# A nanobody against a TusA family sulfurtransferase

The target, a sulfurtransferase TusA family protein from Vampirovibrio (possibly one domain of it): MSESSLPKPVKSLDLRQTKCPLNFVQTKLALEKLALGQVLEVWILSEAESALNIPKSIAQEGHTVIQTVNELNGSQKLWIERCK

The starting binder, a 125-residue nanobody (VHH): QVQLVESGGGSVQAGGSLRLSCAASGQTDDIELYGWFRQAPGKEREGVAALIPSDGGAYYADSVKGRFTVSLDNAKNTVYLQMNSLKPEDTALYYCAALEDDDDTDVTNSQFDYWGQGTQVTVSA

Predicted starting complex, target first:
């Protein structure tokens, strides 16, 4: 229950201008460059199809979305931990 | 540096097929992702297909799934886009693009590093 134990992102990827399939593929590639346990921050649009598809697809690849923050400007930040 | 040269575009009637080629030259060992994009008149450029050279993974936009196939010939460093069951809405200028493995910043944009000049595909009713 401690926020101090939550790993911080080591890299940030801005996908707010990127559509399927490239948004998922670039997320997957960025995660694969990280060490296990490291976190990727991904920016997407909250109302875009990617707000549903990226978390689902990443979980199917075996990674974990450890935090989601909705911004007032219609953006969303995902923190994704590389798990495998 | 990498150069990409597309070929294989042309005119075809609906239901026909075309195969696009993208010959990659230069330092291609660092390419982590190939992409095919298209831009129709009056529309924004969109991603059509992507291929990961290291594992052969292929990914497609919903509008082309089941009709288009992307592949890589490693011996020739050439990426192909096989386009079957073509429709008039597939008419566009098609671009090959490549993304290099580059992690020297804290923030990565989504732009591809290298682009071809494009090849025109025209599908008539």
């Amino acid at each position: 229950m401690s926020e101090s134990s939550l790993p911080k992102p080591v890299k940030s990827l801005d996908l707010r201008q990127t559509k399927c399939p490239l948004n998922f593929v670039q997320t997957k590639l960025a995660l694969e460059k990280l060490a296990l346990g490291q976190v990727l921050e991904v920016w997407i649009l909250s109302e875009a199809e990617s707000a549903l598809n990226i978390p689902k697809s990443i979980a199917q690849e075996g990674h974990t979305v450890i935090q989601t923050v909705n911004e007032l400007n219609g953006s969303q930040k995902l923190w994704i931990e590389r798990c495998k | 540096q990498v150069q990409l040269v597309e070929s294989g575009g042309g005119s075809v009637q609906a239901g026909g097929s075309l195969r696009l080629s993208c010959a990659a030259s230069g330092q291609t060992d660092d390419i982590e992702l190939y992409g095919w994009f298209r831009q129709a008149p009056g529309k924004e450029r969109e991603g059509v297909a992507a291929l990961i050279p290291s594992d052969g993974g292929a990914y497609y936009a919903d509008s082309v799934k089941g009709r288009f196939t992307v592949s890589l010939d490693n011996a020739k460093n050439t990426v192909y886009l096989q386009m079957n069951s073509l429709k008039p809405e597939d008419t566009a200028l098609y671009y090959c693009a490549a993304l290099e493995d580059d992690d020297d910043t804290d923030v990565t944009n989504s732009q591809f590093d290298y682009w071809g000049q494009g090849t025109q595909v025209t599908v008539s009713a």

Numbering runs sequentially along each chain and follows no antibody scheme. All structures here are modeled, and every effect on binding is a prediction drawn from them, not a measurement.

## The site

The nanobody sits on a target helix that presents hydrophobic P21, L22, F24, V25 and L29, with a strand around S12 and D14 nearby. Binder L33 in CDR1 and I52 and Y59 in CDR2 cover this helix, while F37 and F112 meet target L22. Binder E32 and D101 form salt bridges with target K33, and CDR3 hydrogen bonds to target D14, T18 and Q26.

Each candidate carries binder substitutions made on the working design, the best one so far.

## I52L, Y59D and V107S

The binder bearing I52L, Y59D and V107S is predicted to underperform the working design. No reliable pose emerges. Y59D is a plausible cause, since it puts a short, charged side chain where a ring covered target P21, F24 and V25. I52L is conservative, and V107 only grazed target S12.

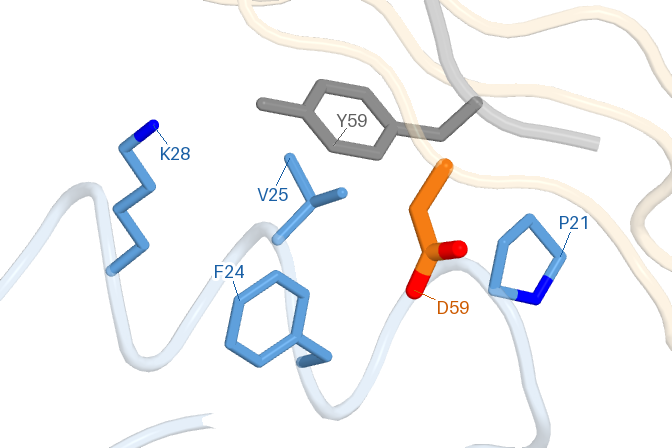
Y59D beside target P21, F24, V25 and K28, with the old side chain gray, the new one orange and target residues blue. Each close-up shows one of several predicted models, with close polar atoms joined by dashes; the text follows the consensus of the predictions, so the two can differ.

## I52L and T108I

The I52L, T108I variant is expected to associate about as readily as the working design. L52 covers target V25 and L29 as isoleucine did. I108 packs against target K11 and L13, and its backbone hydrogen bond moves from target D14 to S12. The added packing brings no net gain here.

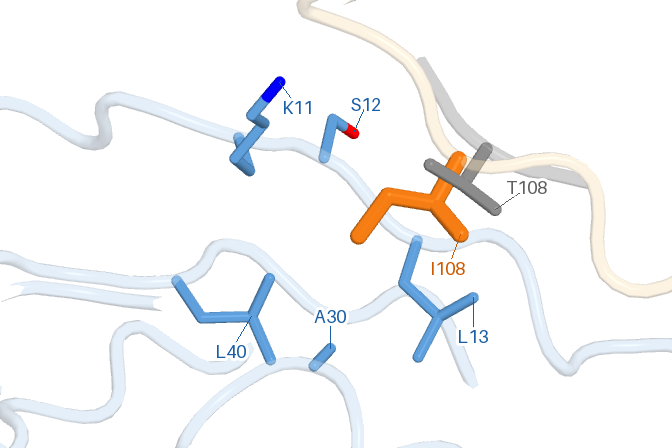
T108I with target K11, S12, L13, A30 and L40.

## D104S and T108V

Carrying D104S and T108V, the binder is predicted to bind much as before. Position 104 only brushes target K11 with either residue. V108 loses the backbone bond to target D14, while binder D102 gains backbone bonds to target K11 and K33, which may compensate.

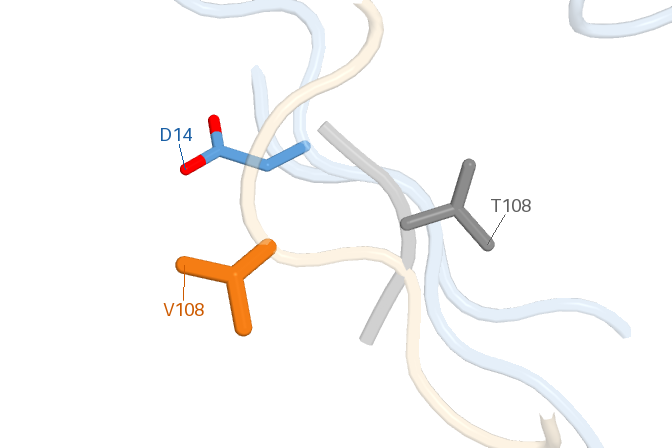
T108V near target D14, with the old binder laid onto the new pose.

## D103E and D106G

With D103E and D106G, the predicted binding ranks alongside that of the working design. Position 103 has no lasting contact either way, and 106 stays marginal. Binder E44 gains a salt bridge to target K19 and V107 settles against target S12, without evident benefit.

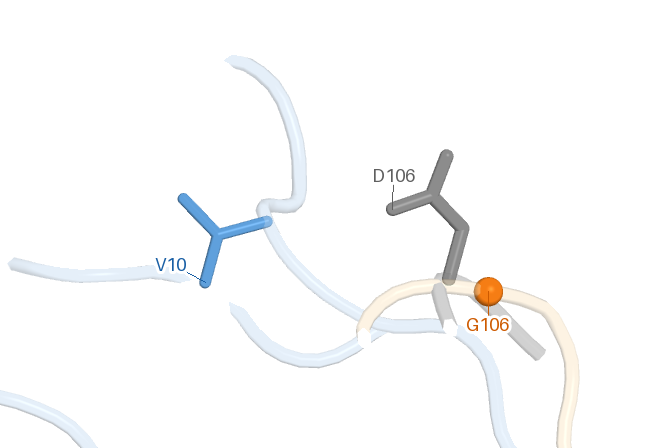
D106G near target V10.

## Y59K and L99F

Given Y59K and L99F, binding is expected to be greatly diminished. The complex has no dependable pose. Lysine is probably a poor replacement for a flat ring on target P21, F24 and V25, though the added bulk at 99, which had only skimmed target Q26, could also matter.

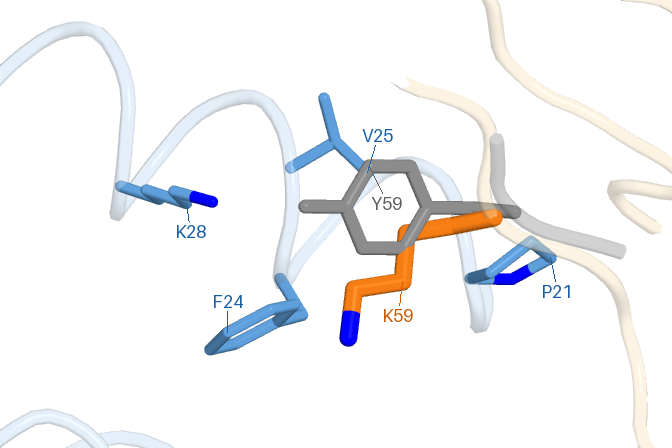
Y59K with target P21, F24, V25 and K28.

## Y59N and D102N

The binder bearing Y59N and D102N is predicted to fall far short of the working design. Its placement is again uncertain. D102 lay only loosely against target K11 and K33, so losing the ring at 59 seems the likelier cause. Asparagine is neutral, which suggests that charge is not the whole problem there.

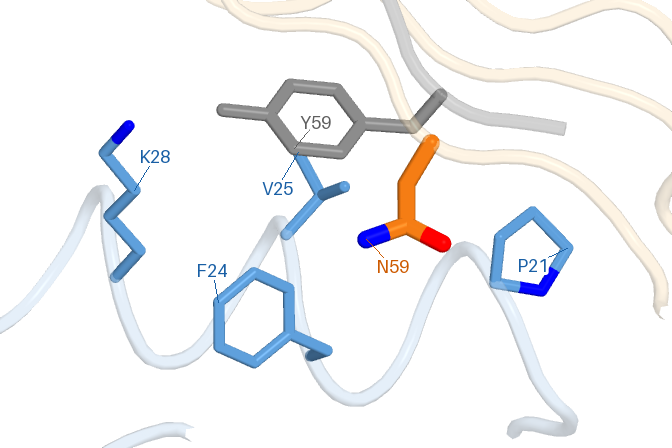
Y59N with target P21, F24, V25 and K28.

## L33R, D103Y and D106G

The L33R, D103Y, D106G variant is expected to associate far less readily than the working design. It finds no convincing pose. D106G was tolerated earlier and D103 had no stable contact, so suspicion falls on L33R, which brings a charge onto hydrophobic target V25 and L29.

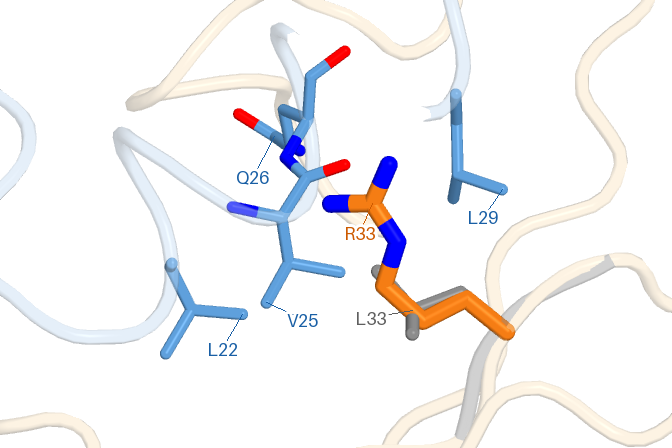
L33R with target L22, V25, Q26 and L29, the variant laid onto the earlier design's pose.

## L33Y and Y59S

Carrying L33Y and Y59S, the binder is predicted to bind much less readily. No trustworthy pose results. Both positions had packed against target V25. Tyrosine may crowd the space that leucine filled, and serine is probably too small to cover the helix, but their effects cannot be separated.

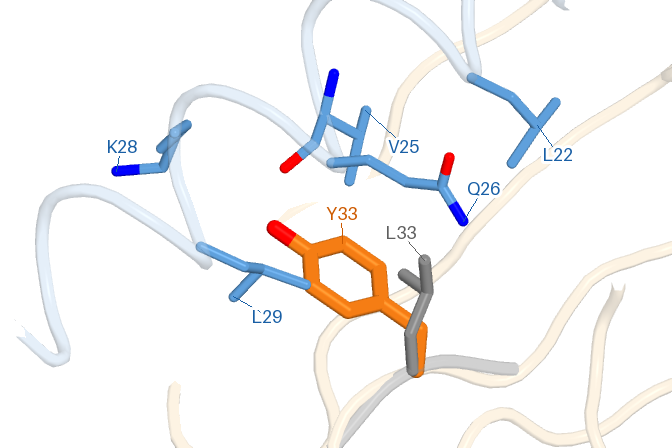
L33Y with target L22, V25, Q26, K28 and L29, the variant laid onto the earlier design's pose.

## A50M and S54H

With A50M and S54H, the predicted binding ranks above that of the working design. Alanine hardly reached target L22 and V25, whereas methionine packs against both. H54 hydrogen bonds to target E32, where serine had no regular partner.

Binder I52 and D55 also engage target K28, through packing and a salt bridge respectively, although D55 now lies near the like-charged target E32. The wider CDR2 footprint appears to outweigh the loss of binder F37's packing and T108's backbone bond. This candidate becomes the working design.

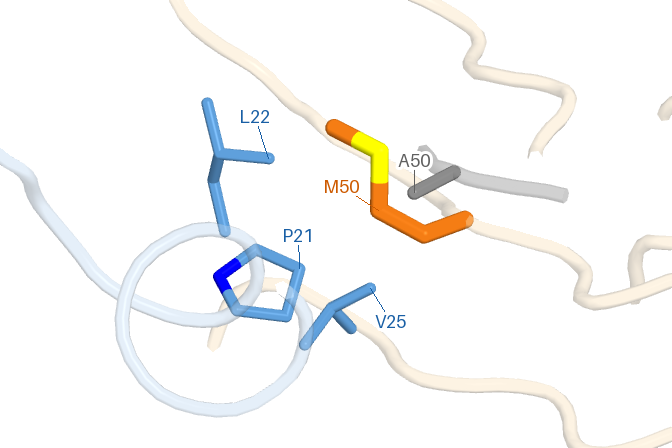
A50M with target P21, L22 and V25.

## M50Y and D106F

Given M50Y and D106F, binding is expected to improve. Y50 keeps target L22 and trades V25 for P21, whose ring suits an aromatic partner. F106 packs against target S12, where aspartate had only grazed K11.

CDR3 engages more of the strand: binder D102 forms a salt bridge with target K11, T105 bonds to the backbone of target S12, and V107 packs against target L13. Either ring could be responsible, and both are carried forward.

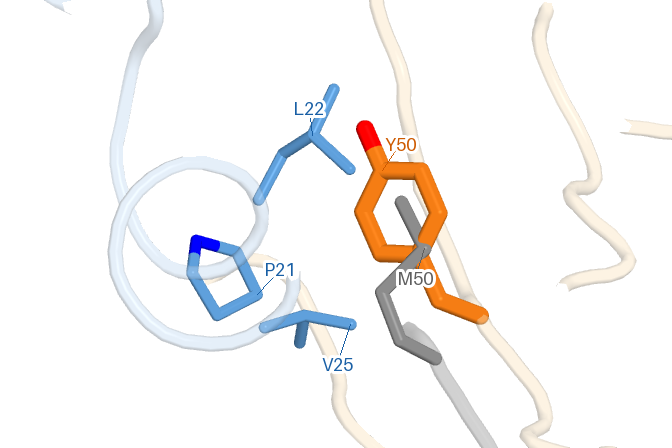
M50Y with target P21, L22 and V25.

## Y59H and T108S

The binder bearing Y59H and T108S is predicted to perform like the working design. Histidine still covers target P21, F24 and V25, though it misses K28, which tyrosine now reaches. A smaller aromatic ring thus seems sufficient. S108 loosens the contact with target D14 at little apparent cost.

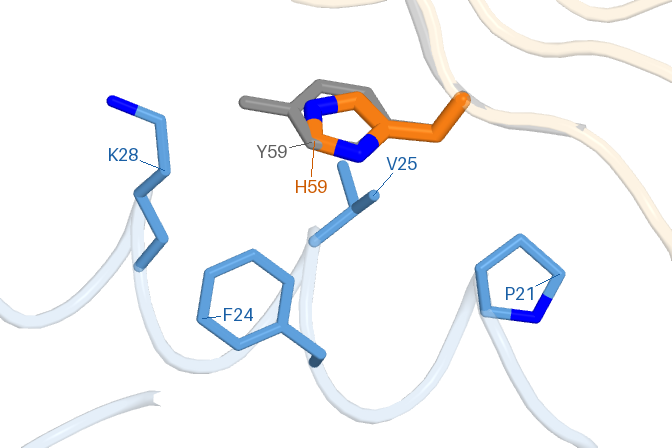
Y59H with target P21, F24, V25 and K28.

## Y59L and V107K

The Y59L, V107K variant is expected to associate less readily than the working design. Leucine retains the same partners as histidine but lacks a flat face. K107 keeps valine's backbone bonds and its packing on target L13, yet places a positive charge near target K33. Binder D102 also loses its salt bridge to target K11. Shape, repulsion or both may be at work.

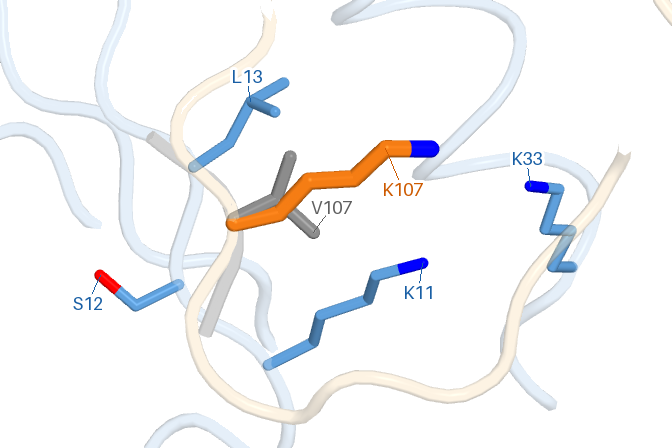
V107K with target K11, S12, L13 and K33.

## D55N and F106A

Carrying D55N and F106A, the binder is predicted to bind less readily. N55 removes the like-charge pairing with target E32, but also the salt bridge to target K28. A106 makes a backbone bond to target S12 in place of the ring's packing, and binder D102 and T105 lose their polar links to the target. New contacts from binder T108 and S110 apparently fail to compensate.

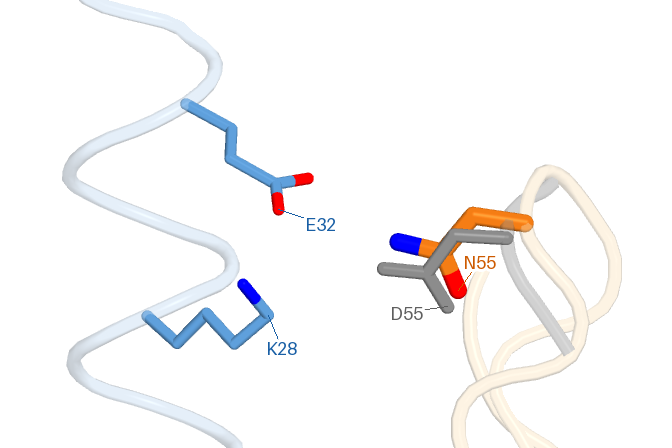
D55N with target K28 and E32.

## V107S and N109H

With V107S and N109H, the predicted binding ranks level with that of the working design. V107 had bonded to the backbone of target S12 and D14 and packed against L13, while N109 had bonded to the backbone of target D14. Neither replacement holds a lasting contact, and binder D102 and T105 lose backbone bonds too. The contacts do not explain why this is tolerated.

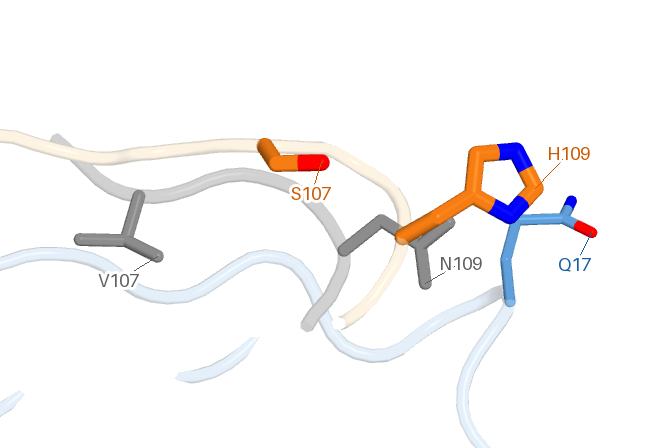
V107S and N109H near target Q17, with the old binder laid onto the new pose.

## Y50A, T105P and S110G

Given Y50A, T105P and S110G, binding is expected to be diminished. A50 gives up the packing on target P21 and L22, and CDR2 loses links to target K28 and E32, suggesting that bulk at 50 helps seat the loop. P105 trades a backbone bond with target S12 for one with K11. G110 keeps only a backbone bond to target Q26, against which serine also packed.

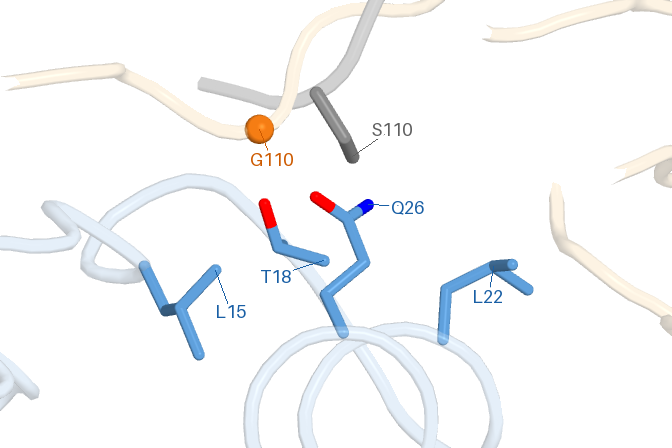
S110G with target L15, T18, L22 and Q26.

## T105D, T108I and S110V

The binder bearing T105D, T108I and S110V is predicted to outperform the working design. I108 leaves target D14 to pack against K11, L13 and A30 and bond to the backbone of S12. V110 packs against target L13 as well as Q26, with a backbone bond to the latter. D105 exchanges its backbone partner, target S12, for K11.

Binder F106 spreads onto target P9 and V10, and D103 gains a backbone bond to target K11, while D102 and V107 give up polar contacts. T108I brought no gain in its earlier setting, so it may need these neighbors to cover the nonpolar surface between strand and helix. This candidate becomes the working design.

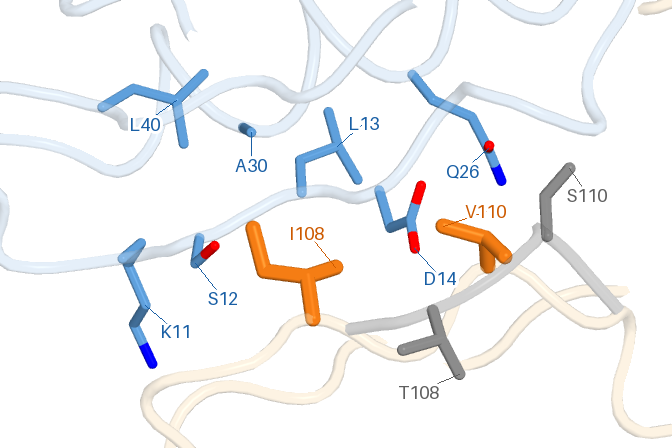
S110V and T108I with target K11, S12, L13, D14, Q26, A30 and L40.

## Y50M, D105Y and F106Y

The Y50M, D105Y, F106Y variant is expected to associate less readily than the working design. M50 shifts from target P21 back to V25, Y105 keeps the backbone bond to target K11, and Y106 loses target P9. Binder D62 also approaches the like-charged target E49. Poorer coverage of the prolines may contribute, but no single cause is isolated.

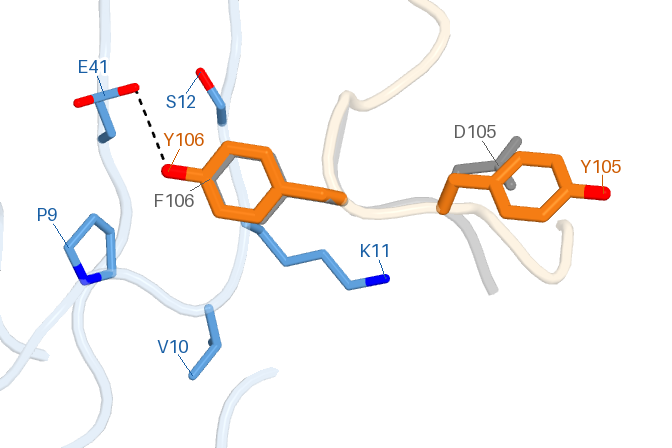
F106Y and D105Y with target P9, V10, K11, S12 and E41.

## H54S, F106T and V110G

Carrying H54S, F106T and V110G, the binder is predicted to bind less readily. S54 loses the hydrogen bond to target E32, and binder I52 and Y59 slip off target K28. T106 and G110 retain their backbone bonds but shed their packing on the strand and target Q26. Backbone bonds alone seem insufficient at these positions.

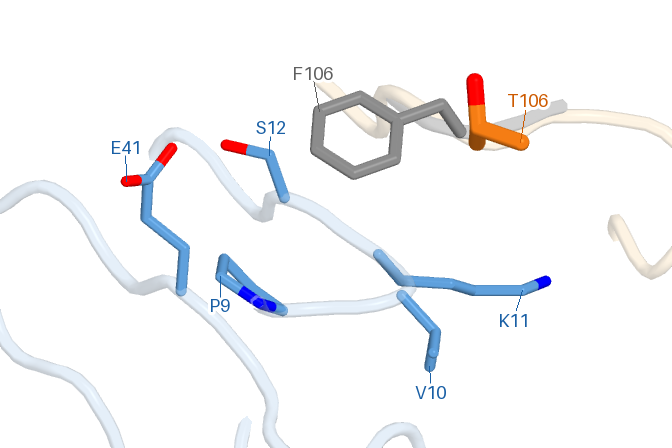
F106T with target P9, V10, K11, S12 and E41.

## Y59I and I108L

With Y59I and I108L, the predicted binding ranks far below that of the working design. I59 keeps target P21 and V25 but loses F24 and K28. L108 merely brushes target D14, abandoning isoleucine's packing and backbone bond. Binder I52, D55 and D105 lose contacts as well. Both replacements are hydrophobic, so shape appears to matter as much as polarity.

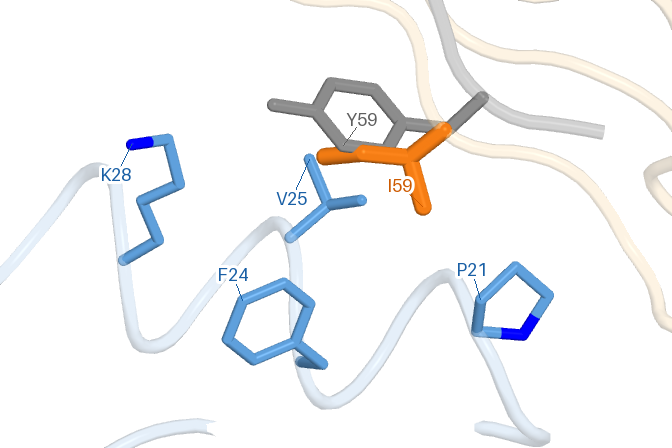
Y59I with target P21, F24, V25 and K28.

## The resulting design

The best design overall carries A50Y, S54H, T105D, D106F, T108I and S110V. It has a confidently modeled interface and is predicted to bind far better than the start.

Its sequence: QVQLVESGGGSVQAGGSLRLSCAASGQTDDIELYGWFRQAPGKEREGVAYLIPHDGGAYYADSVKGRFTVSLDNAKNTVYLQMNSLKPEDTALYYCAALEDDDDDFVINVQFDYWGQGTQVTVSA

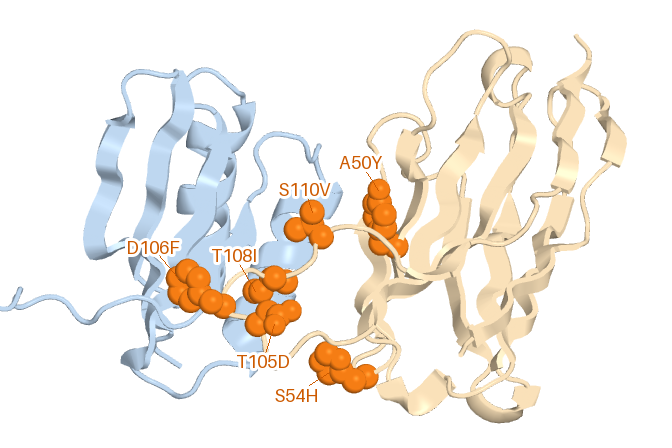
The whole final complex, with the target pale blue, the binder pale orange and side chains that differ from the start as orange spheres.

## What this target wants from a binder

On the target helix, the predictions favor an aromatic ring at binder position 59, tyrosine or histidine, over target P21, F24 and V25. They favor a bulky residue at 50, with tyrosine reaching target P21 and L22, and aliphatic L33 and I52 against target V25 and L29. Around this core, binder H54 pairs with target E32, D55 with target K28, and E32 and D101 with target K33.

Along the strand, they favor CDR3 backbone bonds supported by hydrophobic side chains: F106 over target P9 to S12, I108 against target K11, L13 and A30, and V110 against target L13 and Q26.

The predictions disfavor candidates with a nonaromatic residue at 59, arginine or tyrosine at 33, or lysine at 107 near target K33, as well as those that trim 50, 106 or 110 once their packing is established. Every substitution was tested alongside others, so these single-position preferences remain inferences.